Mutating a Nanobody Against a Rubrerythrin Diiron-Binding Domain

A mostly helical surface that mixes aromatic and aliphatic side chains with charged ones poses a problem of fit: a binder must cover the nonpolar groups without crowding them or stranding charges away from water. Here the surface belonged to a bacterial rubrerythrin diiron-binding domain-containing protein, possibly one domain of a longer chain, and the binder was a 124-residue nanobody. Every structure and outcome below was predicted by a model, and none was measured.

Target sequence: MNDMDRMVDALKDTKFLSSCYSAFATECSTPELRNMFLKLWKDEQDHAKTFSSLIKKIDNGTNTEKK

Starting nanobody: QVQLQESGGGLVQAGGSLRLSCATSTHLSRIILMAWFRQAPGKEREFVAVLPWRGDDTDYANSVKNRFTISRDNAKNTVYLQMNSLKPEDTAVYYCAAFRAARYGGYPTMYINWGQGTQVTVSS

Modelled complex:
């Protein structure tokens, strides 16, 4: 498994967790738990932006990539 | 099989301290949050503290803020609740809970595992 494959897998995991946190936030009536899930959701959006940027940088900045 | 086991409860005088432990099974994977709840006689179970499994952002019920601290030791698969400046109104059965994420039929599904509870009694 190369670095591109690892970044794509990380993005898939981020997408799954994001869907979990948004769903779980709507399922919780306890304000502190709901707020925690929303914070985790926000963190996963930031992770997704980071991984997407790294994937684009690898594609744009290198033609050698899979070493 | 038991996946969460609380310990450390007991009788303590007001102003005292206790530390509760919640041992997690190594088979209990994909935990996203650990939390403590409590239930006093005649009352509904209420939230006490929450800790994300990854990261440092904790939160607490207003009634325990600055007196209780939730923490974990990943090497021991154990979550703690340090309870300081205890008051008689803290008397309750304390439960730990593990919030886990999983796929069920392709959908994100939340599972909550509860411990059996440990009694905390604070005398005046």
């Amino acid at each position: 498994m190369n670095d591109m494959d690892r970044m794509v897998d990380a993005l898939k995991d981020t997408k799954f967790l994001s869907s979990c946190y948004s769903a779980f936030a709507t399922e919780c009536s306890t304000p502190e738990l709901r707020n925690m899930f929303l914070k985790l959701w926000k963190d996963e959006q930031d992770h997704a932006k980071t991984f997407s940027s790294l994937i684009k940088k690898i594609d744009n900045g290198t033609n050698t990539e899979k070493k | 099989q038991v996946q969460l086991q609380e310990s450390g409860g007991g009788l303590v005088q007001a102003g005292g301290s206790l530390r509760l432990s919640c041992a997690t099974s190594t088979h209990l994977s994909r935990i996203i949050l650990m939390a403590w709840f409590r239930q006093a006689p005649g009352k509904e179970r209420e939230f006490v503290a929450v800790l994300p499994w990854r990261g440092d952002d904790t939160d607490y019920a207003n009634s325990v803020k600055n007196r209780f601290t939730i923490s974990r030791d990943n090497a021991k698969n154990t979550v703690y609740l340090q309870m300081n400046s205890l008051k008689p109104e803290d008397t309750a059965v304390y439960y730990c809970a593990a919030f886990r994420a999983a796929r069920y039929g392709g959908y994100p599904t939340m599972y909550i595992n509860w411990g059996q509870g440990t009694q905390v009694t604070v005398s005046s």

Residues are numbered sequentially along each chain, not by an antibody convention, and mutations always refer to the binder. Each variant was made from and compared with the template, the best design up to that point.

1. The first variant was T58N+R103K. T58 in CDR2 had grazed target M36, and R103 in CDR3 had rested against target F16. Given these mutations, the nanobody was predicted to bind no differently, and the template was kept. Both replacements reproduced the old contacts, probably because lysine, like arginine, offers a long aliphatic stem to an aromatic ring.

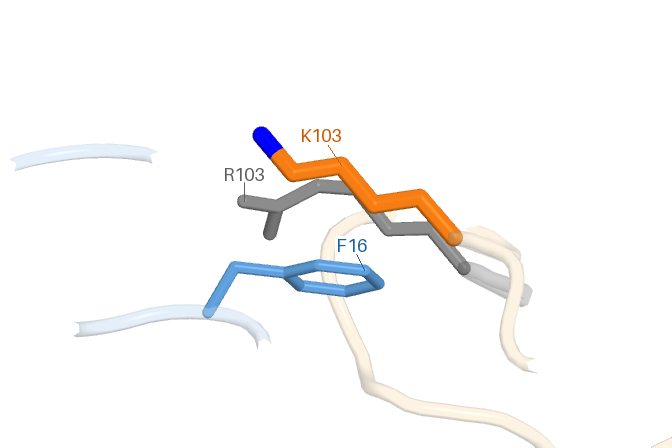
R103K beside target F16, with the old side chain gray, the new one orange and target residues blue, as in all the close-ups. Each close-up shows one of several predicted models, with close polar atoms joined by dashes; some don't hold up in repeat predictions, and the text doesn't count them.

2. F99S+R100Y+A102S altered CDR3, where F99 had lain against target L33, and R100 and A102 had brushed target F24 and F16, respectively. The modelled interface became weaker. No reliable pose emerged, so new contacts could not be assigned. Exchanging a phenyl ring for a small polar group was a plausible cost, although it was not tested alone.

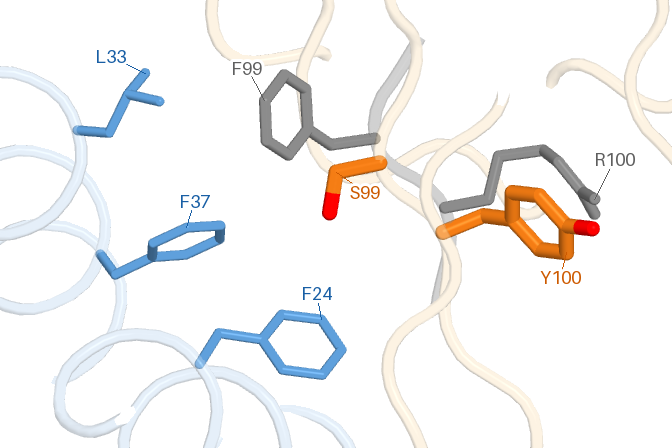
F99S and R100Y with target F24, L33 and F37.

3. In I32Y+D57Q+P108L, the CDR1 residue I32 had contacted target Y21, F24 and F37, D57 in CDR2 had formed a salt bridge with target K39, and P108 in CDR3 had sat against target S19 and C20. The variant's affinity was estimated to be far lower than the template's. Its placement was uncertain, but tyrosine and leucine may have been too large for the spaces they inherited.

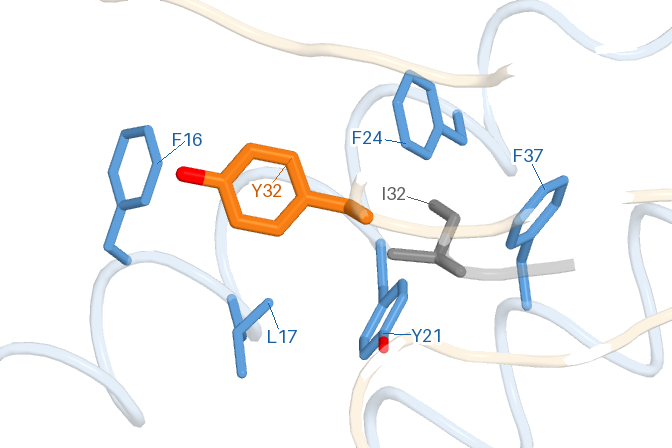
I32Y among target F16, L17, Y21, F24 and F37.

4. I32V+D59N+R103V changed the isoleucine among the target's aromatic rings, the CDR2 aspartate against target E32 and the arginine on target F16. With these mutations, the nanobody was expected to bind about as well, and the template stood. V32 retained only target Y21, N59 hydrogen-bonded to the backbone of target E32, and V103 still reached target F16. Binder V50 also gained target M36, so small gains and losses may have cancelled.

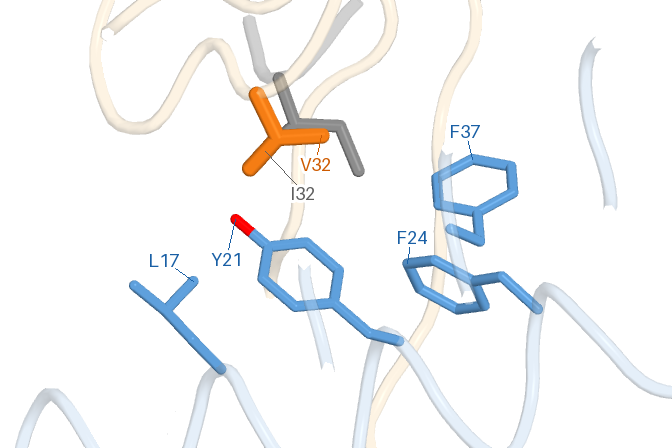
I32V with target L17, Y21, F24 and F37.

5. P52I+D57W+D59K replaced the CDR2 residues that had met target M36, K39 and E32, respectively. Under these mutations, the predicted interface became much weaker, and the model could not settle on a binding mode. A lysine near a glutamate might seem attractive, but this loop had also lost a rigid proline and acquired a bulky indole, and the effects could not be separated.

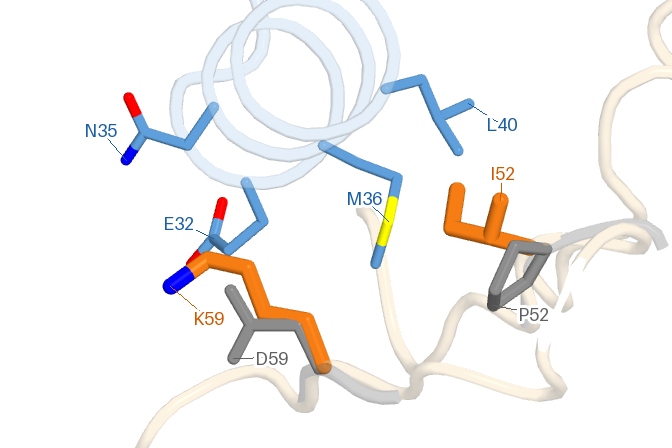
P52I and D59K, laid onto the template's pose, near target E32, N35, M36 and L40.

6. D57G+D59E+P108R changed the aspartates facing target K39 and E32, along with the proline on target S19 and C20. Estimated affinity fell below the template's. G57 lost the salt bridge, E59 stayed against target E32, and R108 kept the proline's partners while hydrogen-bonding to target S19. That bond apparently did not repay the other changes, which probably left both loops more flexible.

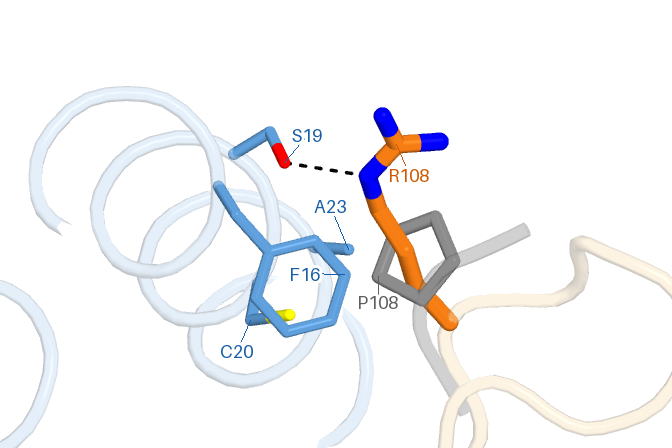
P108R with target F16, S19, C20 and A23.

7. D57Y+T58I+P108T replaced the salt-bridge partner of target K39, its neighbor at the edge of target M36, and the proline on target S19 and C20. So mutated, the nanobody was predicted to bind worse. Without a dependable pose, the cause remained open. This was, however, another unfavorable variant lacking P108, whose ring restricts the backbone and may help shape CDR3.

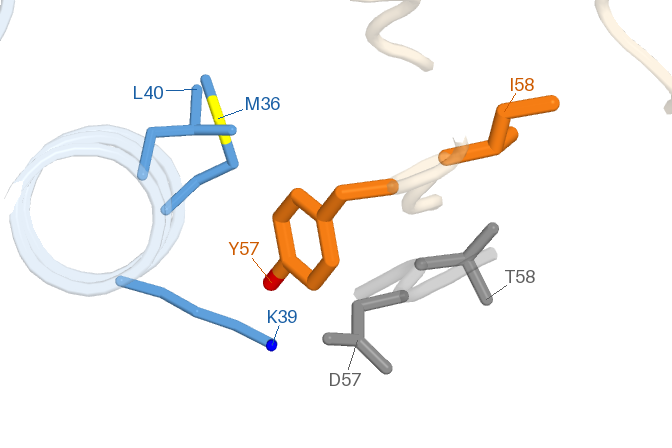
D57Y and T58I near target M36, K39 and L40.

8. P52A+Y111F shortened the proline that had touched target M36 and removed a hydroxyl from a CDR3 tyrosine with no steady target contact. The computed interface became neither stronger nor weaker, leaving the template unchanged. A52 only skimmed target M36 and L40, and F111 made no lasting contact. Binder D57 reached target M36 but also approached the like-charged target D43. Proline seemed dispensable at position 52, at least when its replacement was small.

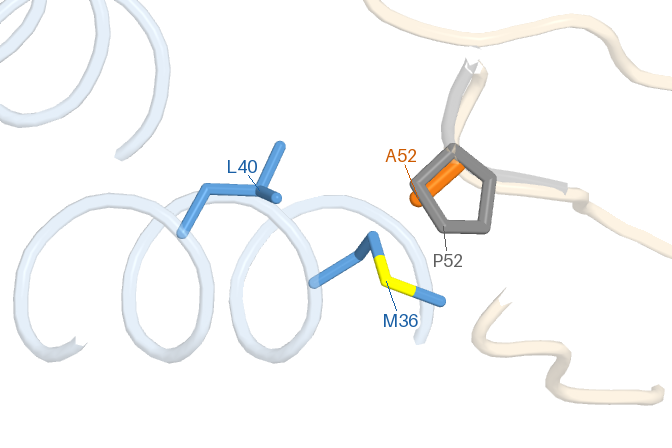
P52A beside target M36 and L40.

9. D57S+M110G removed the charge paired with target K39 and a CDR3 methionine that had lain against target F24 and F37. Affinity was estimated to be close to that of the template, which was retained. Both new residues made only marginal contact, but binder F99 picked up target F24 and F37, perhaps compensating for the methionine. The salt bridge appeared inessential, as is common for ion pairs exposed to water.

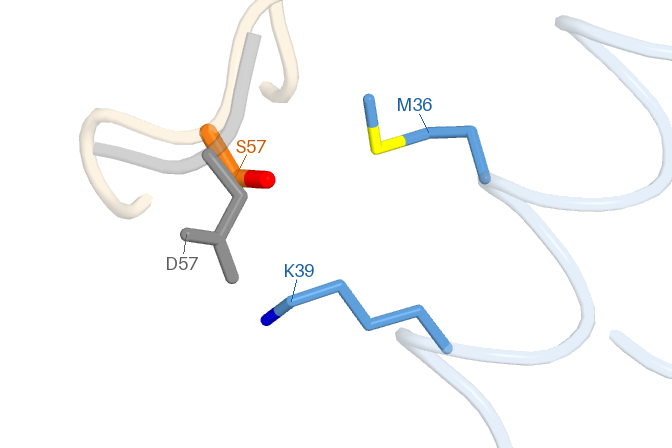
D57S near target M36 and K39.

10. R103N+P108F changed the CDR3 residues that had covered target F16, S19 and C20. Given this pair, the nanobody was expected to bind worse. N103 had no steady contact, whereas F108 spread over target F16, S19, C20 and A23. Meanwhile binder I32 and A101 lost target F24, and binder M110 lost target F37, although binder F99 gained both. The large ring may have made its own contacts at its neighbors' expense.

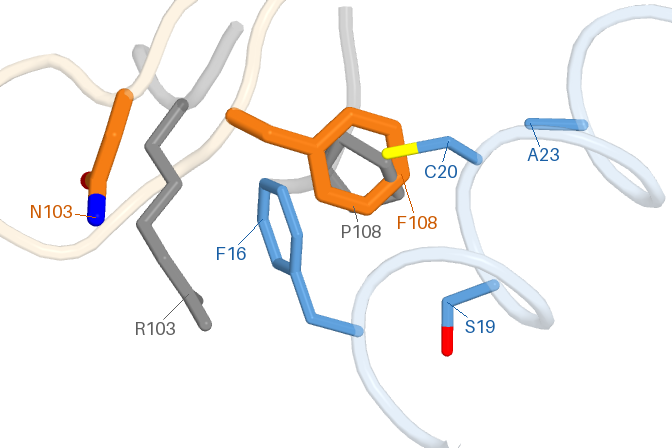
P108F and R103N with target F16, S19, C20 and A23.

11. D57Q+R103E neutralized the partner of target K39 and reversed the charge beside target F16. The predicted interface became neither stronger nor weaker, and the template stayed. Q57 touched target K39 without a salt bridge, and E103 still met target F16. Position 103 therefore seemed to supply nonpolar contact regardless of charge. The result also shifted suspicion in variant 3 toward I32Y and P108L.

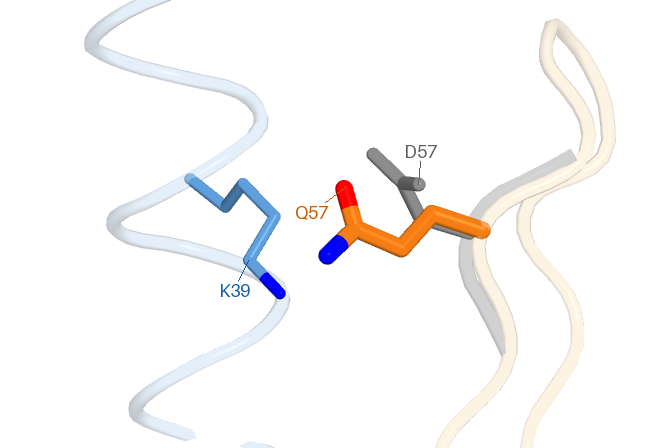
D57Q beside target K39.

12. F99V+T109F replaced the ring against target L33 and a CDR3 threonine that had grazed target F24. The variant's estimated affinity was lower than the template's. V99 touched target F37 instead, and F109 remained peripheral. Binder L33 lost target M36, and binder M110 lost target F37. As in variant 2, a smaller residue at position 99 may have left the hydrophobic center underfilled.

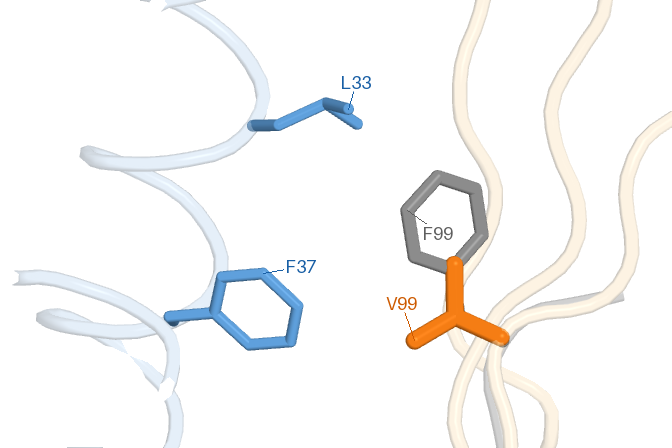
F99V with target L33 and F37.

13. D59G+P108F removed the side chain against target E32 and enlarged the one on target S19 and C20. With these mutations, the nanobody was predicted to bind worse. F108 again extended to target F16 and A23, G59 merely brushed target M36, and the whole pose shifted. Binder L33 and P52 lost target M36, and binder I32 traded target F37 for target C20. The parallel with variant 10 suggested that phenylalanine fitted poorly at position 108.

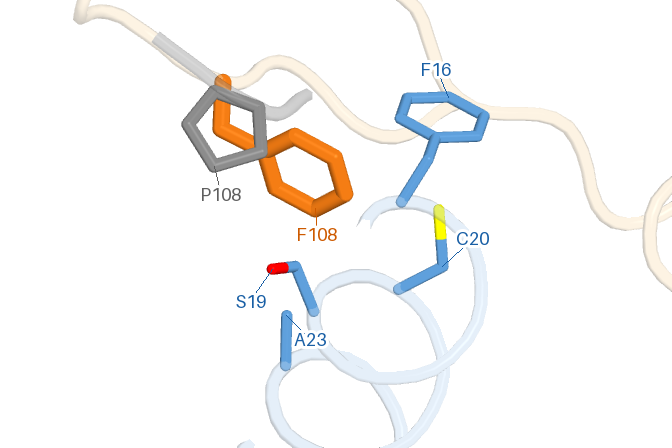
P108F with target F16, S19, C20 and A23, the old binder laid onto the new pose.

14. V50M+D59R+F99W enlarged two residues that had touched target L33, V50 in CDR2 and F99, and reversed the charge against target E32. The modelled interface became weaker. M50 spanned target E32, L33 and M36, and W99 spanned target F24, L33 and F37, but R59 lay on target M36 near the like-charged target K39. Binder I32, L33 and F47 each lost a contact. Crowding, repulsion or both could have been responsible.

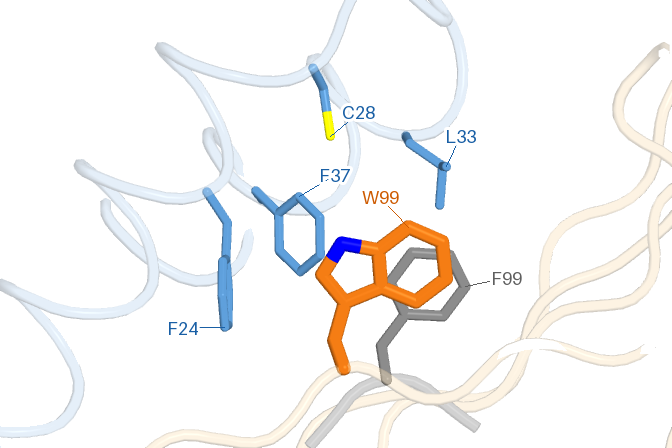
F99W among target F24, C28, L33 and F37.

15. A101P+A102G changed adjacent CDR3 alanines, the first of which had contacted target C20 and F24 while the second grazed target F16. Affinity was estimated to be higher, and this variant became the template. P101 lay against target F16, L17 and C20, with G102 lightly touching the same patch. Binder F99 took over target F24 and F37 from binder I32, and binder M110 gained target C20. Proline beside glycine may have favored a turn that presented the nonpolar ring to the helix.

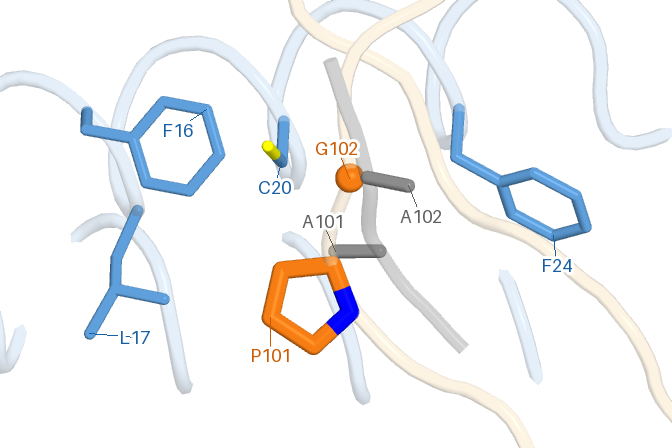
A101P and A102G with target F16, L17, C20 and F24.

16. L28T+L33V+T109V followed. In CDR1, L28 had made no steady contact and L33 had reached target M36, F37 and L40, while T109 had skimmed target C20. Given these mutations, the nanobody was expected to bind better, and all three were carried forward. V33 touched only target F37, and the other two positions stayed marginal. Binder R30 gained target L17, and binder V50 gained target M36. The shorter residue at position 33 may have let its neighbors settle closer.

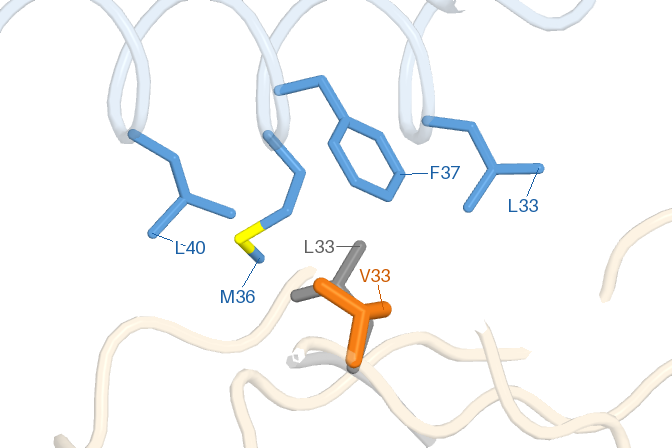
L33V with target L33, M36, F37 and L40.

17. V33L+Y111F changed the valine on target F37 and the tyrosine that lacked a steady partner. The predicted interface became weaker, and the template was kept. L33 regained target M36 and L40, but binder V50 lost target M36, and F111 again contributed no stable contact. Since Y111F had been tolerated in variant 8, leucine was the likelier cause, despite its wider reach.

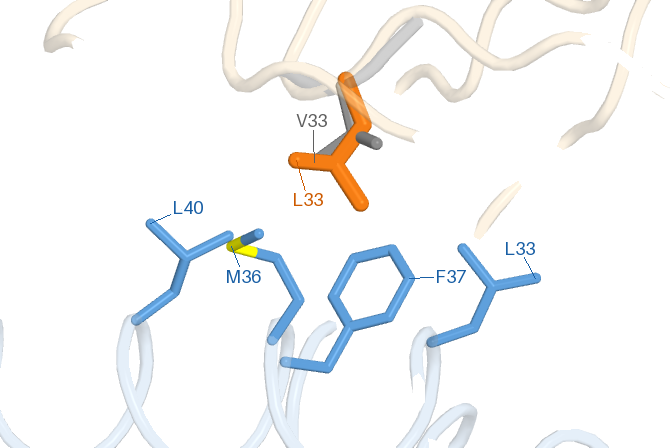
V33L with target L33, M36, F37 and L40.

18. V33L+P101A replaced the valine on target F37 and the proline on target F16, L17 and C20. Affinity was estimated to be far lower than the template's. L33 touched target M36 and F37, A101 returned to target C20 and F24, and binder I32 regained target F24 and F37. Binder F99 lost target F24, and binder R30 lost both target L17 and a salt bridge with target D13. The larger drop than in variant 17 suggested that P101 helped organize the surrounding interface.

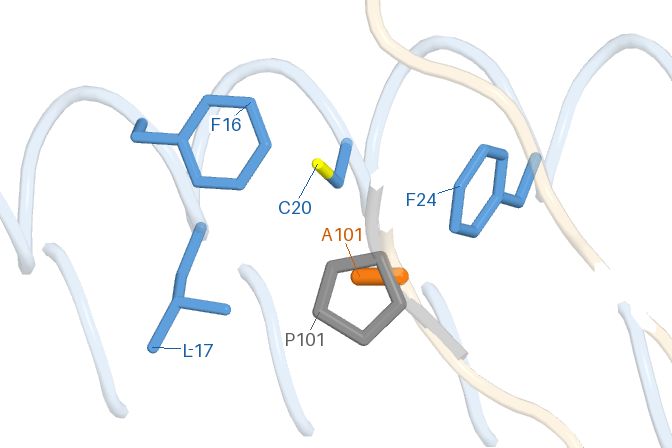
P101A with target F16, L17, C20 and F24.

The best design overall was variant 16, carrying L28T+L33V+A101P+A102G+T109V. It was predicted to bind far better than the starting nanobody, with moderate confidence in the modelled interface.

Final nanobody: QVQLQESGGGLVQAGGSLRLSCATSTHTSRIIVMAWFRQAPGKEREFVAVLPWRGDDTDYANSVKNRFTISRDNAKNTVYLQMNSLKPEDTAVYYCAAFRPGRYGGYPVMYINWGQGTQVTVSS

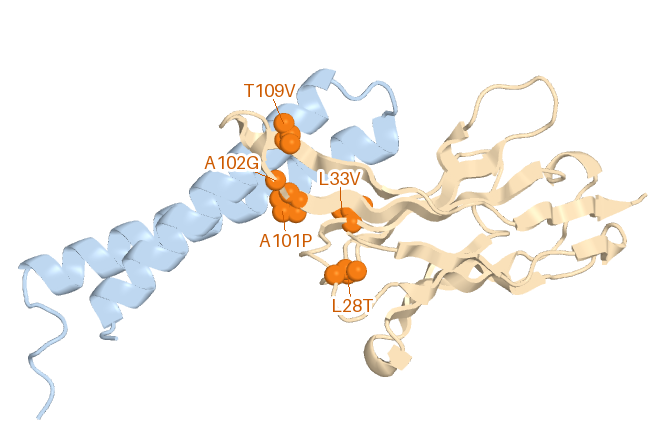
The final complex, with the target pale blue, the binder pale orange and side chains that differ from the start shown as orange spheres.

Against this target, the predictions favored a closely fitted nonpolar center. Binder F99 covered target F24, L33 and F37, and both smaller and larger replacements appeared only in poorer variants. Proline was favored at binder position 101, followed by glycine, against target F16, L17 and C20, and at position 108, against target S19 and C20. Compact aliphatic residues suited binder positions 32, 33 and 50, with valine apparently preferable to leucine at 33. Binder M110 and the framework residues F37 and F47 completed the hydrophobic surface, although a variant lacking the methionine held level.

The predictions were more permissive at the rim. Binder R30 and D57 paired with target D13 and K39, but position 57 also accepted serine or glutamine, position 59 accepted asparagine, and position 103 tolerated either charge. The features to avoid, all inferred from combined mutations, were the loss of either CDR3 proline, aromatic bulk at binder positions 32, 57 and 108, and positive charge at position 59. On this surface, the predictions favored side chains that left room for their neighbors over those that simply reached more of the target.